The target is a type II toxin-antitoxin system RelE/ParE family toxin from Actinomycetes.

Target sequence, possibly a single domain of the protein: MTPKKGLVARPLKSSEFAIEHVTSQAVTGWRDIVATQKSSAADAWNRLTKAPNQSDPKCHQLKGQLATIVRDGVEHDQWQYELSGGARIWFYIEGGTVKIVHVFTRHPNQTK

Starting nanobody (VHH) binder, numbered sequentially along the chain: EVQLVESGGGLVQAGGSLRLSCVASGIIDPDSLQAWYRQPPGNERDWVATIVRGFTFYADSVKGRFTVSRDNAKNTLYLQMNSLEPEDTATYYCWDLGADIWGQGTLVTVSS

The predicted pose of the binder on its target:
């Protein structure tokens, strides 16, 4: 069987985090930003695989009552990554994996 | 298990108002993030509004016109839609992040 030619996937270093979509919305939301905002999606991938848990203006734990998320009875620290153009990824970290729970494909305008 | 059922859709003239309801048929985490999405005819499902622990977020296209709210005693998520425009015509879906479930949708048609 001849191997199929095609695009070469980027491997992860052993020191990098895996990324997992853990909701159906995260799957479709990520697909949409990859299709419409390729460079920003690549930047998000690179950041989340390398340093998802280091705070800076683009990536930080949410504040107040948003700082945690409960899934299956377990409380996790909830983080946000901001893409260029205003899209947002909400995630938590478990083990060596970034668990994406919600992808805002557009800038979420917080009120109240 | 748990199901979400949307209601309140219908035909309305431009400038009109509708209130959509999303009732959960089982136990829903009151701290879970819930959101409204809409799918215009022939288009992809698009984010509209999110509510989590009293914080609300809106897409630019609906900010100031739509209000998301939640009544935990009635296990119901609401979307109050004012100043409706023909571009708001879509099937509206609710989503609960904690259970990762979607409703079946309710059709909103805004006539000019």

Nothing here has been tested in the laboratory: all structures and effects on binding are computed predictions.

Trial 1 makes the substitution L97Q, and predicted binding is greatly reduced. Leu97, in the binder's CDR3, rests against Thr23, Ile69 and Val101 of the target. With glutamine there, the binder cannot be placed reliably. A likely reason is that this largely nonpolar patch offers an amide little in exchange for the water it must shed.

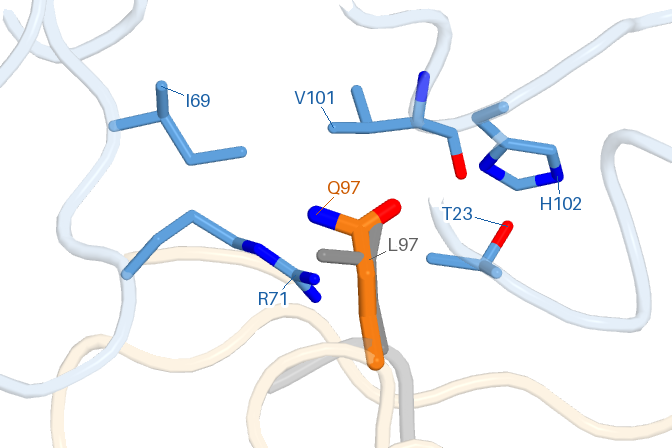
L97Q beside target Thr23, Ile69 and Val101, with the old side chain in gray, the new one in orange and target residues in blue. Throughout, dashed lines are the polar contacts of just the one model drawn; a bond that most other predictions lack is treated as absent in the text.

Trial 2, R53G, reduces predicted binding relative to the starting design. Arg53 in CDR2 lies against target Gln65 and hydrogen-bonds to its backbone, as well as to the backbone and side chain of target Thr68. The glycine variant has no dependable binding geometry, perhaps because it both removes that side chain and loosens the loop.

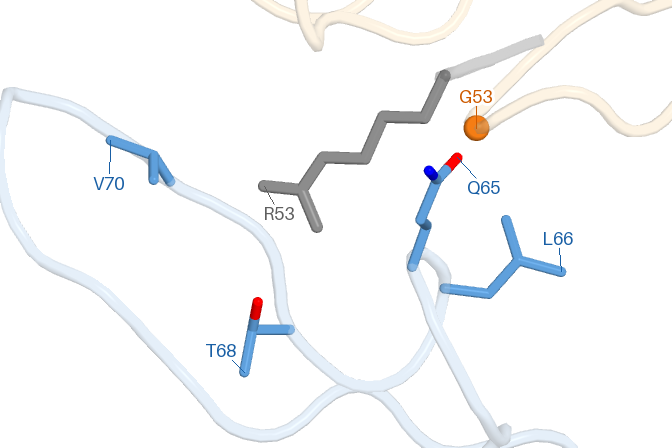
R53G with target Gln65, Leu66, Thr68 and Val70.

Trial 3 introduces Y58K, and predicted binding is improved. Like the tyrosine it replaces in CDR2, Lys58 hydrogen-bonds through its backbone to target Asn109 and leans on target Thr111. Elsewhere, binder Trp47 gains contact with target Arg106, while binder Arg53 loses a hydrogen bond to target Thr68. These contacts do not clearly explain the gain. The Y58K variant becomes the best design so far.

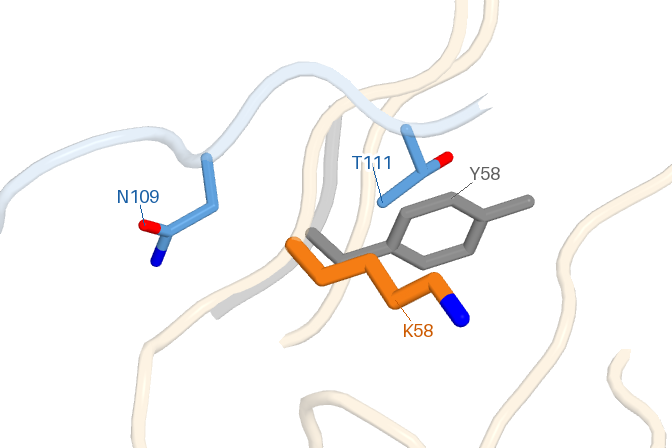
Y58K with target Asn109 and Thr111.

Trial 4 adds V52E to that design, and predicted binding is sharply reduced. Val52 in CDR2 sits against the target's Leu66 and Trp90, both hydrophobic. The glutamate variant yields no trustworthy complex, probably because burying a carboxylate between these side chains is costly.

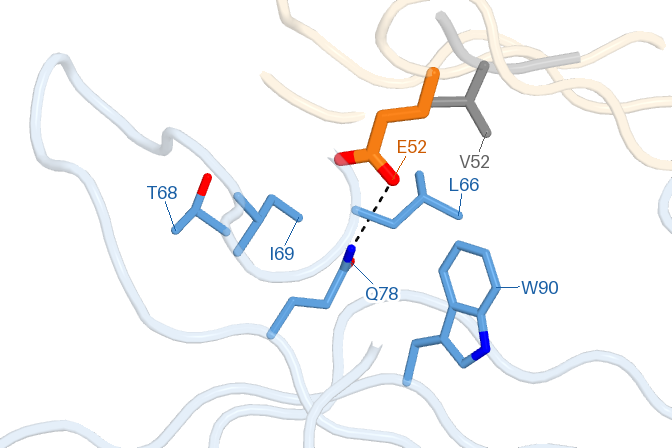
V52E with target Leu66, Thr68, Ile69, Gln78 and Trp90.

In trial 5, R53G is made in the presence of Lys58, and predicted binding is again reduced. The arginine's hydrogen bond to the backbone of target Gln65 disappears, and Gly53 only grazes that residue. Binder Phe55 picks up a contact with target Gln110, apparently too little to replace a long side chain that donates hydrogen bonds.

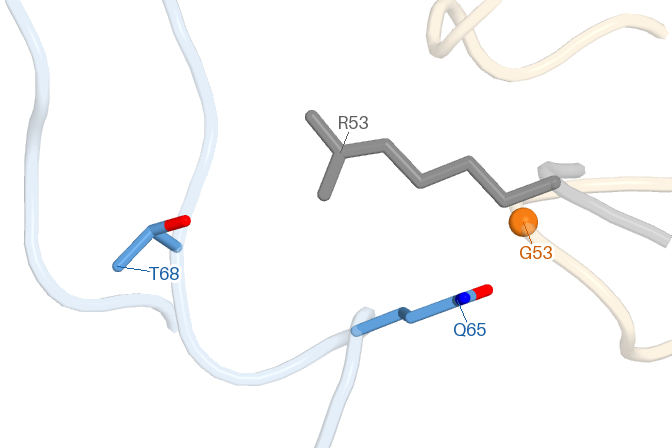
R53G with target Gln65 and Thr68.

Trial 6 tests L97P, which greatly reduces predicted binding. In the best design so far, Leu97 touches target Thr23 and Val101; with proline, the binder's placement is uncertain. Proline is nonpolar, but it restricts the backbone and lacks an amide hydrogen, so it may distort CDR3.

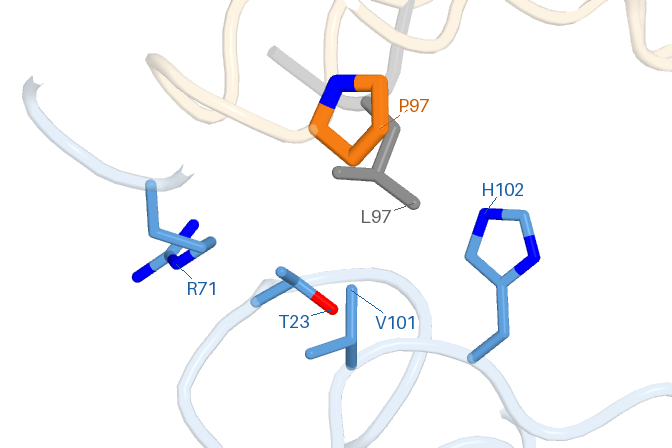
L97P with target Thr23, Arg71, Val101 and His102.

Trial 7 combines D29T+V52E, and predicted binding is reduced by a wide margin. Asp29 in CDR1 has no lasting contact with the target, whereas Val52 covers target Leu66 and Trp90. No reliable complex emerges. Since V52E did the same alone, it suffices to explain the result, and the effect of D29T remains unknown.

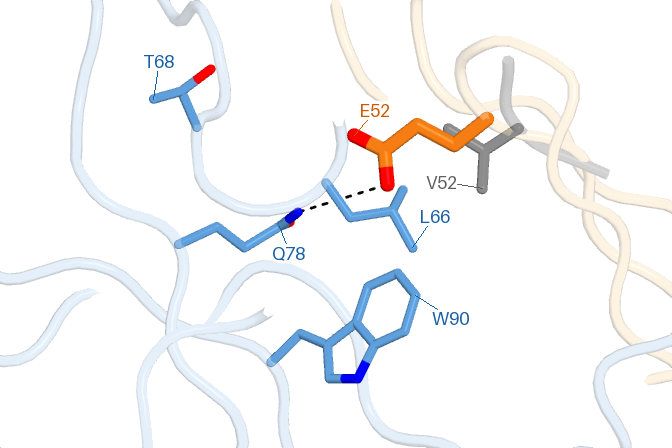
V52E with target Leu66, Thr68, Gln78 and Trp90.

With L33R+D100Y in trial 8, predicted binding is strongly reduced. Leu33 in CDR1 lies against the rings of target Trp90 and His102. Asp100 in CDR3 fits against target Thr23 and Ser24, hydrogen-bonding to the serine's backbone and hydroxyl. The variant has no well-defined position on the target. Either a charge on the aromatic surface or a bulky ring at the polar site could be responsible.

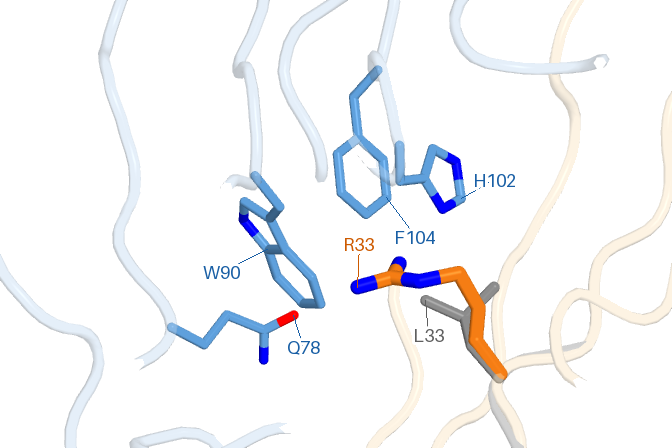
L33R, with the variant laid onto the earlier design's pose, beside target Gln78, Trp90, His102 and Phe104.

Trial 9 makes D100L, and predicted binding is reduced. Leucine cannot reproduce the aspartate's hydrogen bonds to target Ser24, and the binder shifts, with Leu100 now meeting target Arg71 and Asp72. Binder Leu33 leaves target Trp90 and His102 for Ile69. Binder Tyr37 gains contact with target Ser24 and bonds to the backbone of target Gln25 instead of its side chain. This rearrangement suggests that Asp100 helps hold the binder in register.

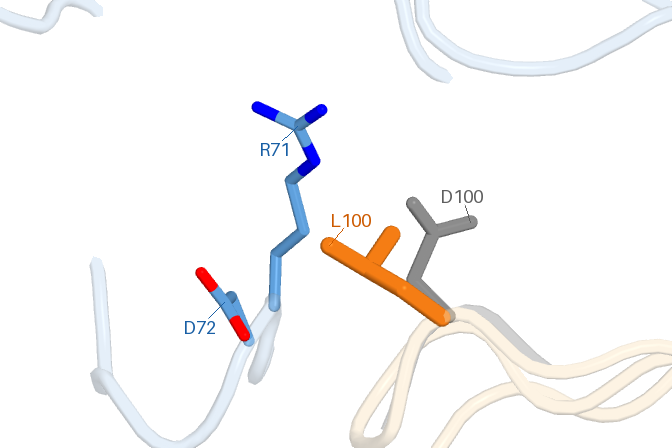
D100L, with the old binder laid onto the new pose, beside target Arg71 and Asp72.

Trial 10, S32R+K58Y, leaves predicted binding reduced. Neither serine nor arginine at CDR1 position 32 engages the target steadily, and Tyr58 keeps the lysine's contacts with target Asn109 and Thr111. The contacts offer no explanation. The result agrees with the preference for lysine in trial 3, although S32R may also contribute.

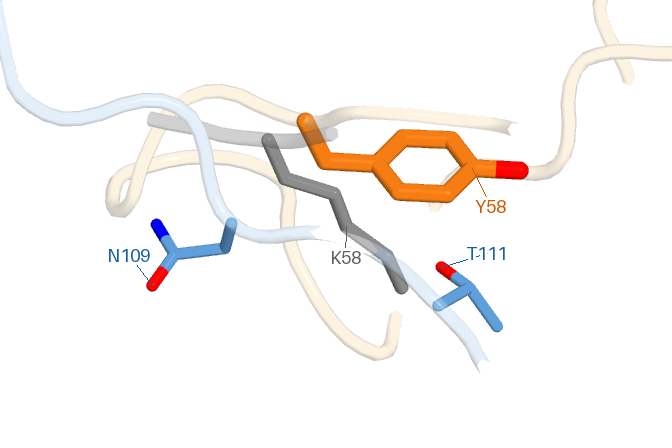
K58Y with target Asn109 and Thr111.

Trial 11 brings together L97S+D100Y, and predicted binding is greatly reduced. Serine puts a hydroxyl where Leu97 meets target Thr23 and Val101, while tyrosine replaces the carboxylate that bonds to target Ser24. No credible bound arrangement results. Both changes plausibly suit their sites poorly, but their effects cannot be separated.

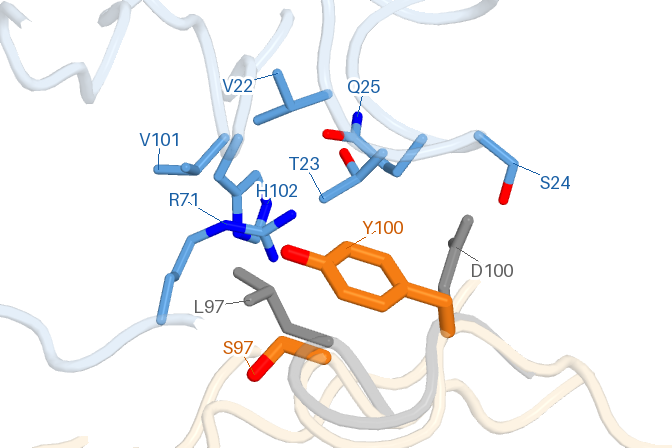
L97S+D100Y, with the variant laid onto the earlier design's pose, beside target Thr23, Ser24 and Val101.

In trial 12 the substitutions are T56N+D100E, and they reduce predicted binding. Asn56 in CDR2 preserves the backbone pairing with target Thr111 but loses the side-chain hydrogen bond that Thr56 makes to it. Glu100 retains the aspartate's contacts with target Thr23 and Ser24, while binder Leu97 loses touch with Thr23. The cost may come from the missing bond, from accommodating a longer acid, or from both.

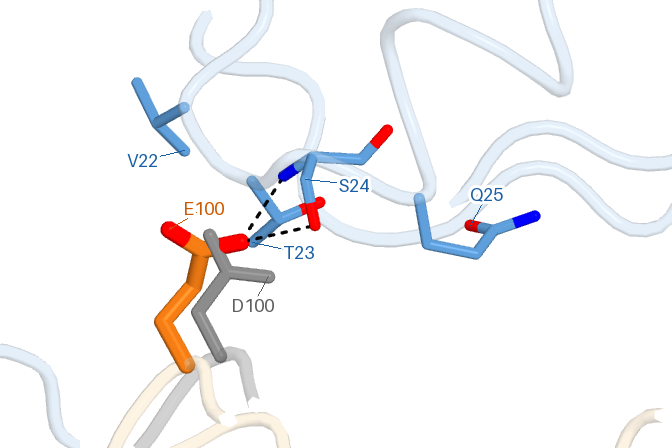
D100E with target Val22, Thr23, Ser24 and Gln25.

Trial 13 applies R53P+K58R, and predicted binding is severely reduced. Before the change, Arg53 bonds to the backbone of target Gln65, and Lys58 lies along target Asn109 and Thr111. Afterward, the binding mode is unresolved. Proline is the likelier cause, since it removes a hydrogen-bond donor and constrains CDR2 whereas K58R conserves charge, but neither is tested alone.

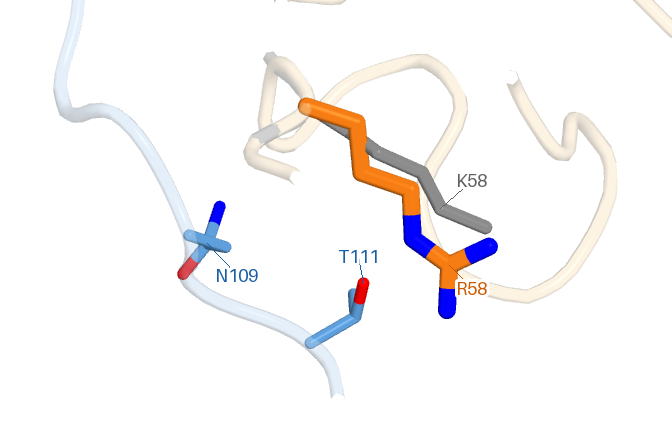
K58R with target Asn109 and Thr111.

Trial 14 makes G54T+L97A, and predicted binding is greatly improved. Gly54 in CDR2 has no steady partner, but Thr54 nestles against target Gln65 and hydrogen-bonds to it through both backbone and side chain. Ala97 gives up the leucine's packing and only brushes target Thr23, Arg71 and Val101.

Elsewhere, binder Asp29 reaches target Val70, and binder Arg53 regains its hydrogen bond to target Thr68. On the other hand, binder Asp31 approaches the similarly charged target Glu75, and binder Trp47 and Lys63 lose contact with target Arg106 and Asn109, respectively. The threonine's new bonds are an attractive explanation, but a smaller residue at 97 might also let the binder settle differently, so the credit belongs to the pair. Both join Y58K in the best design so far.

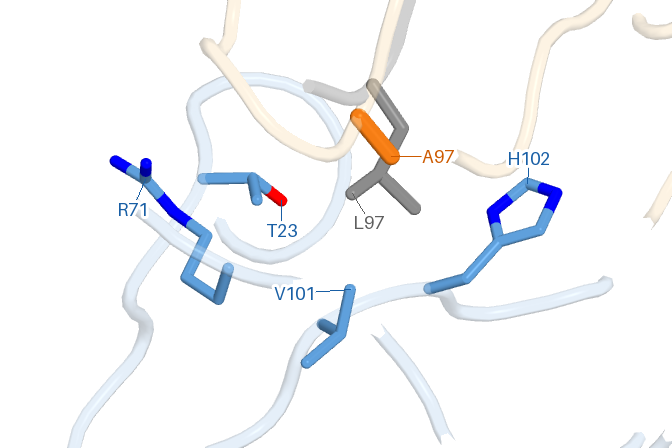
L97A with target Thr23, Arg71, Val101 and His102.

Trial 15 introduces W95Q into this design, greatly reducing predicted binding. Trp95 in CDR3 spans target Thr23, Gln25 and His102. With glutamine, the complex can no longer be modelled with confidence, suggesting that a flexible polar side chain cannot stand in for the broad indole ring.

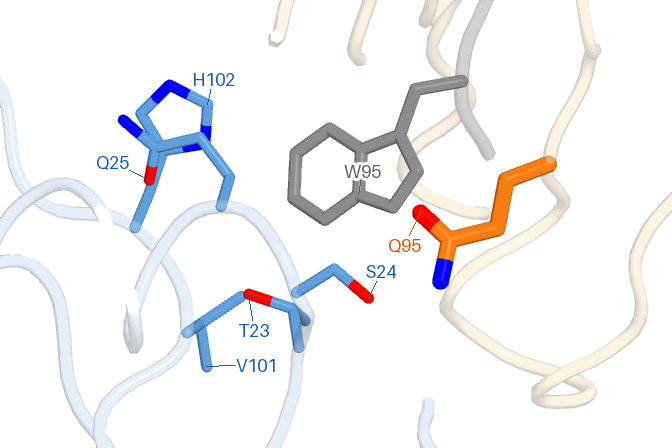
W95Q with target Thr23, Gln25 and His102.

Trial 16 tests T50W, and predicted binding is sharply reduced. Thr50 in CDR2 makes only glancing contact with target His102 and Phe104. Tryptophan does pack against Phe104, and binder Asp31 is no longer close to target Glu75. However, binder Tyr37 loses its hydrogen bond to target Gln25, and binder Val52 parts from target Leu66. The large ring probably wedges the neighbouring surfaces apart.

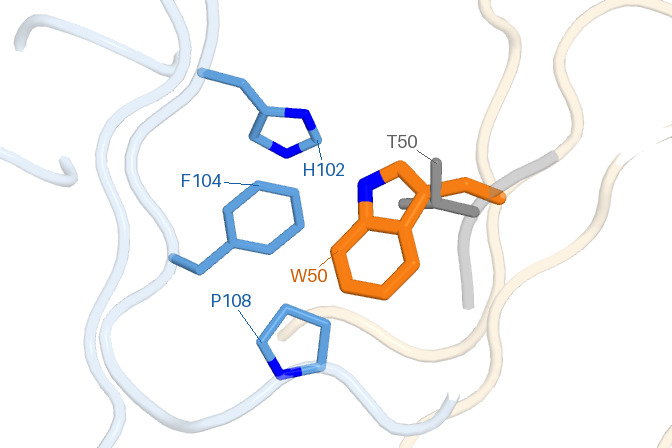
T50W with target His102, Phe104 and Pro108.

The best design overall comes from trial 14 and carries G54T+Y58K+L97A. Its predicted binding is greatly improved over the starting design, and its interface is modelled with moderate confidence.

Final sequence: EVQLVESGGGLVQAGGSLRLSCVASGIIDPDSLQAWYRQPPGNERDWVATIVRTFTFKADSVKGRFTVSRDNAKNTLYLQMNSLEPEDTATYYCWDAGADIWGQGTLVTVSS

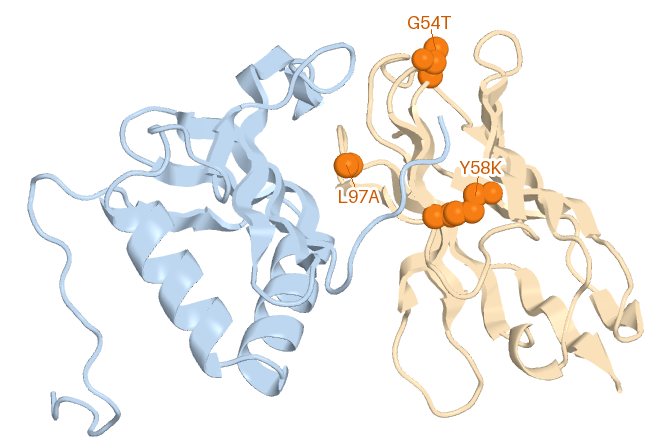
The whole final complex, with the target in pale blue, the binder in pale orange and the side chains changed by G54T+Y58K+L97A as orange spheres.

Against this target, the predictions favor hydrophobic side chains on the surface formed by target Leu66, Trp90, His102, Phe104 and Pro108. The binder supplies Leu33, Val52 and Trp95, along with Trp47 and Phe57, which no trial varies. Around them, the favored polar residues are Arg53 and Thr54 at target Gln65, Thr56 at target Thr111, and Asp100 at target Ser24. In the final model, Arg53 also bonds to target Thr68 and forms a salt bridge with target Glu75. Lysine is preferred to tyrosine at binder position 58, whose backbone pairs with target Asn109. Binder position 97 appears to suit a nonpolar residue, which can be as small as alanine, at least alongside Thr54.

The predictions argue against glutamate at binder position 52, glutamine at 95 or 97, proline at 97, glycine at 53, leucine at 100 and the bulk of tryptophan at 50. Arginine at 33, proline at 53, serine at 97 and tyrosine at 100 are also suspect, though each appears only in combination. Overall, they favor keeping the hydrophobic contacts uncharged and uncrowded while preserving and extending the hydrogen bonds around them.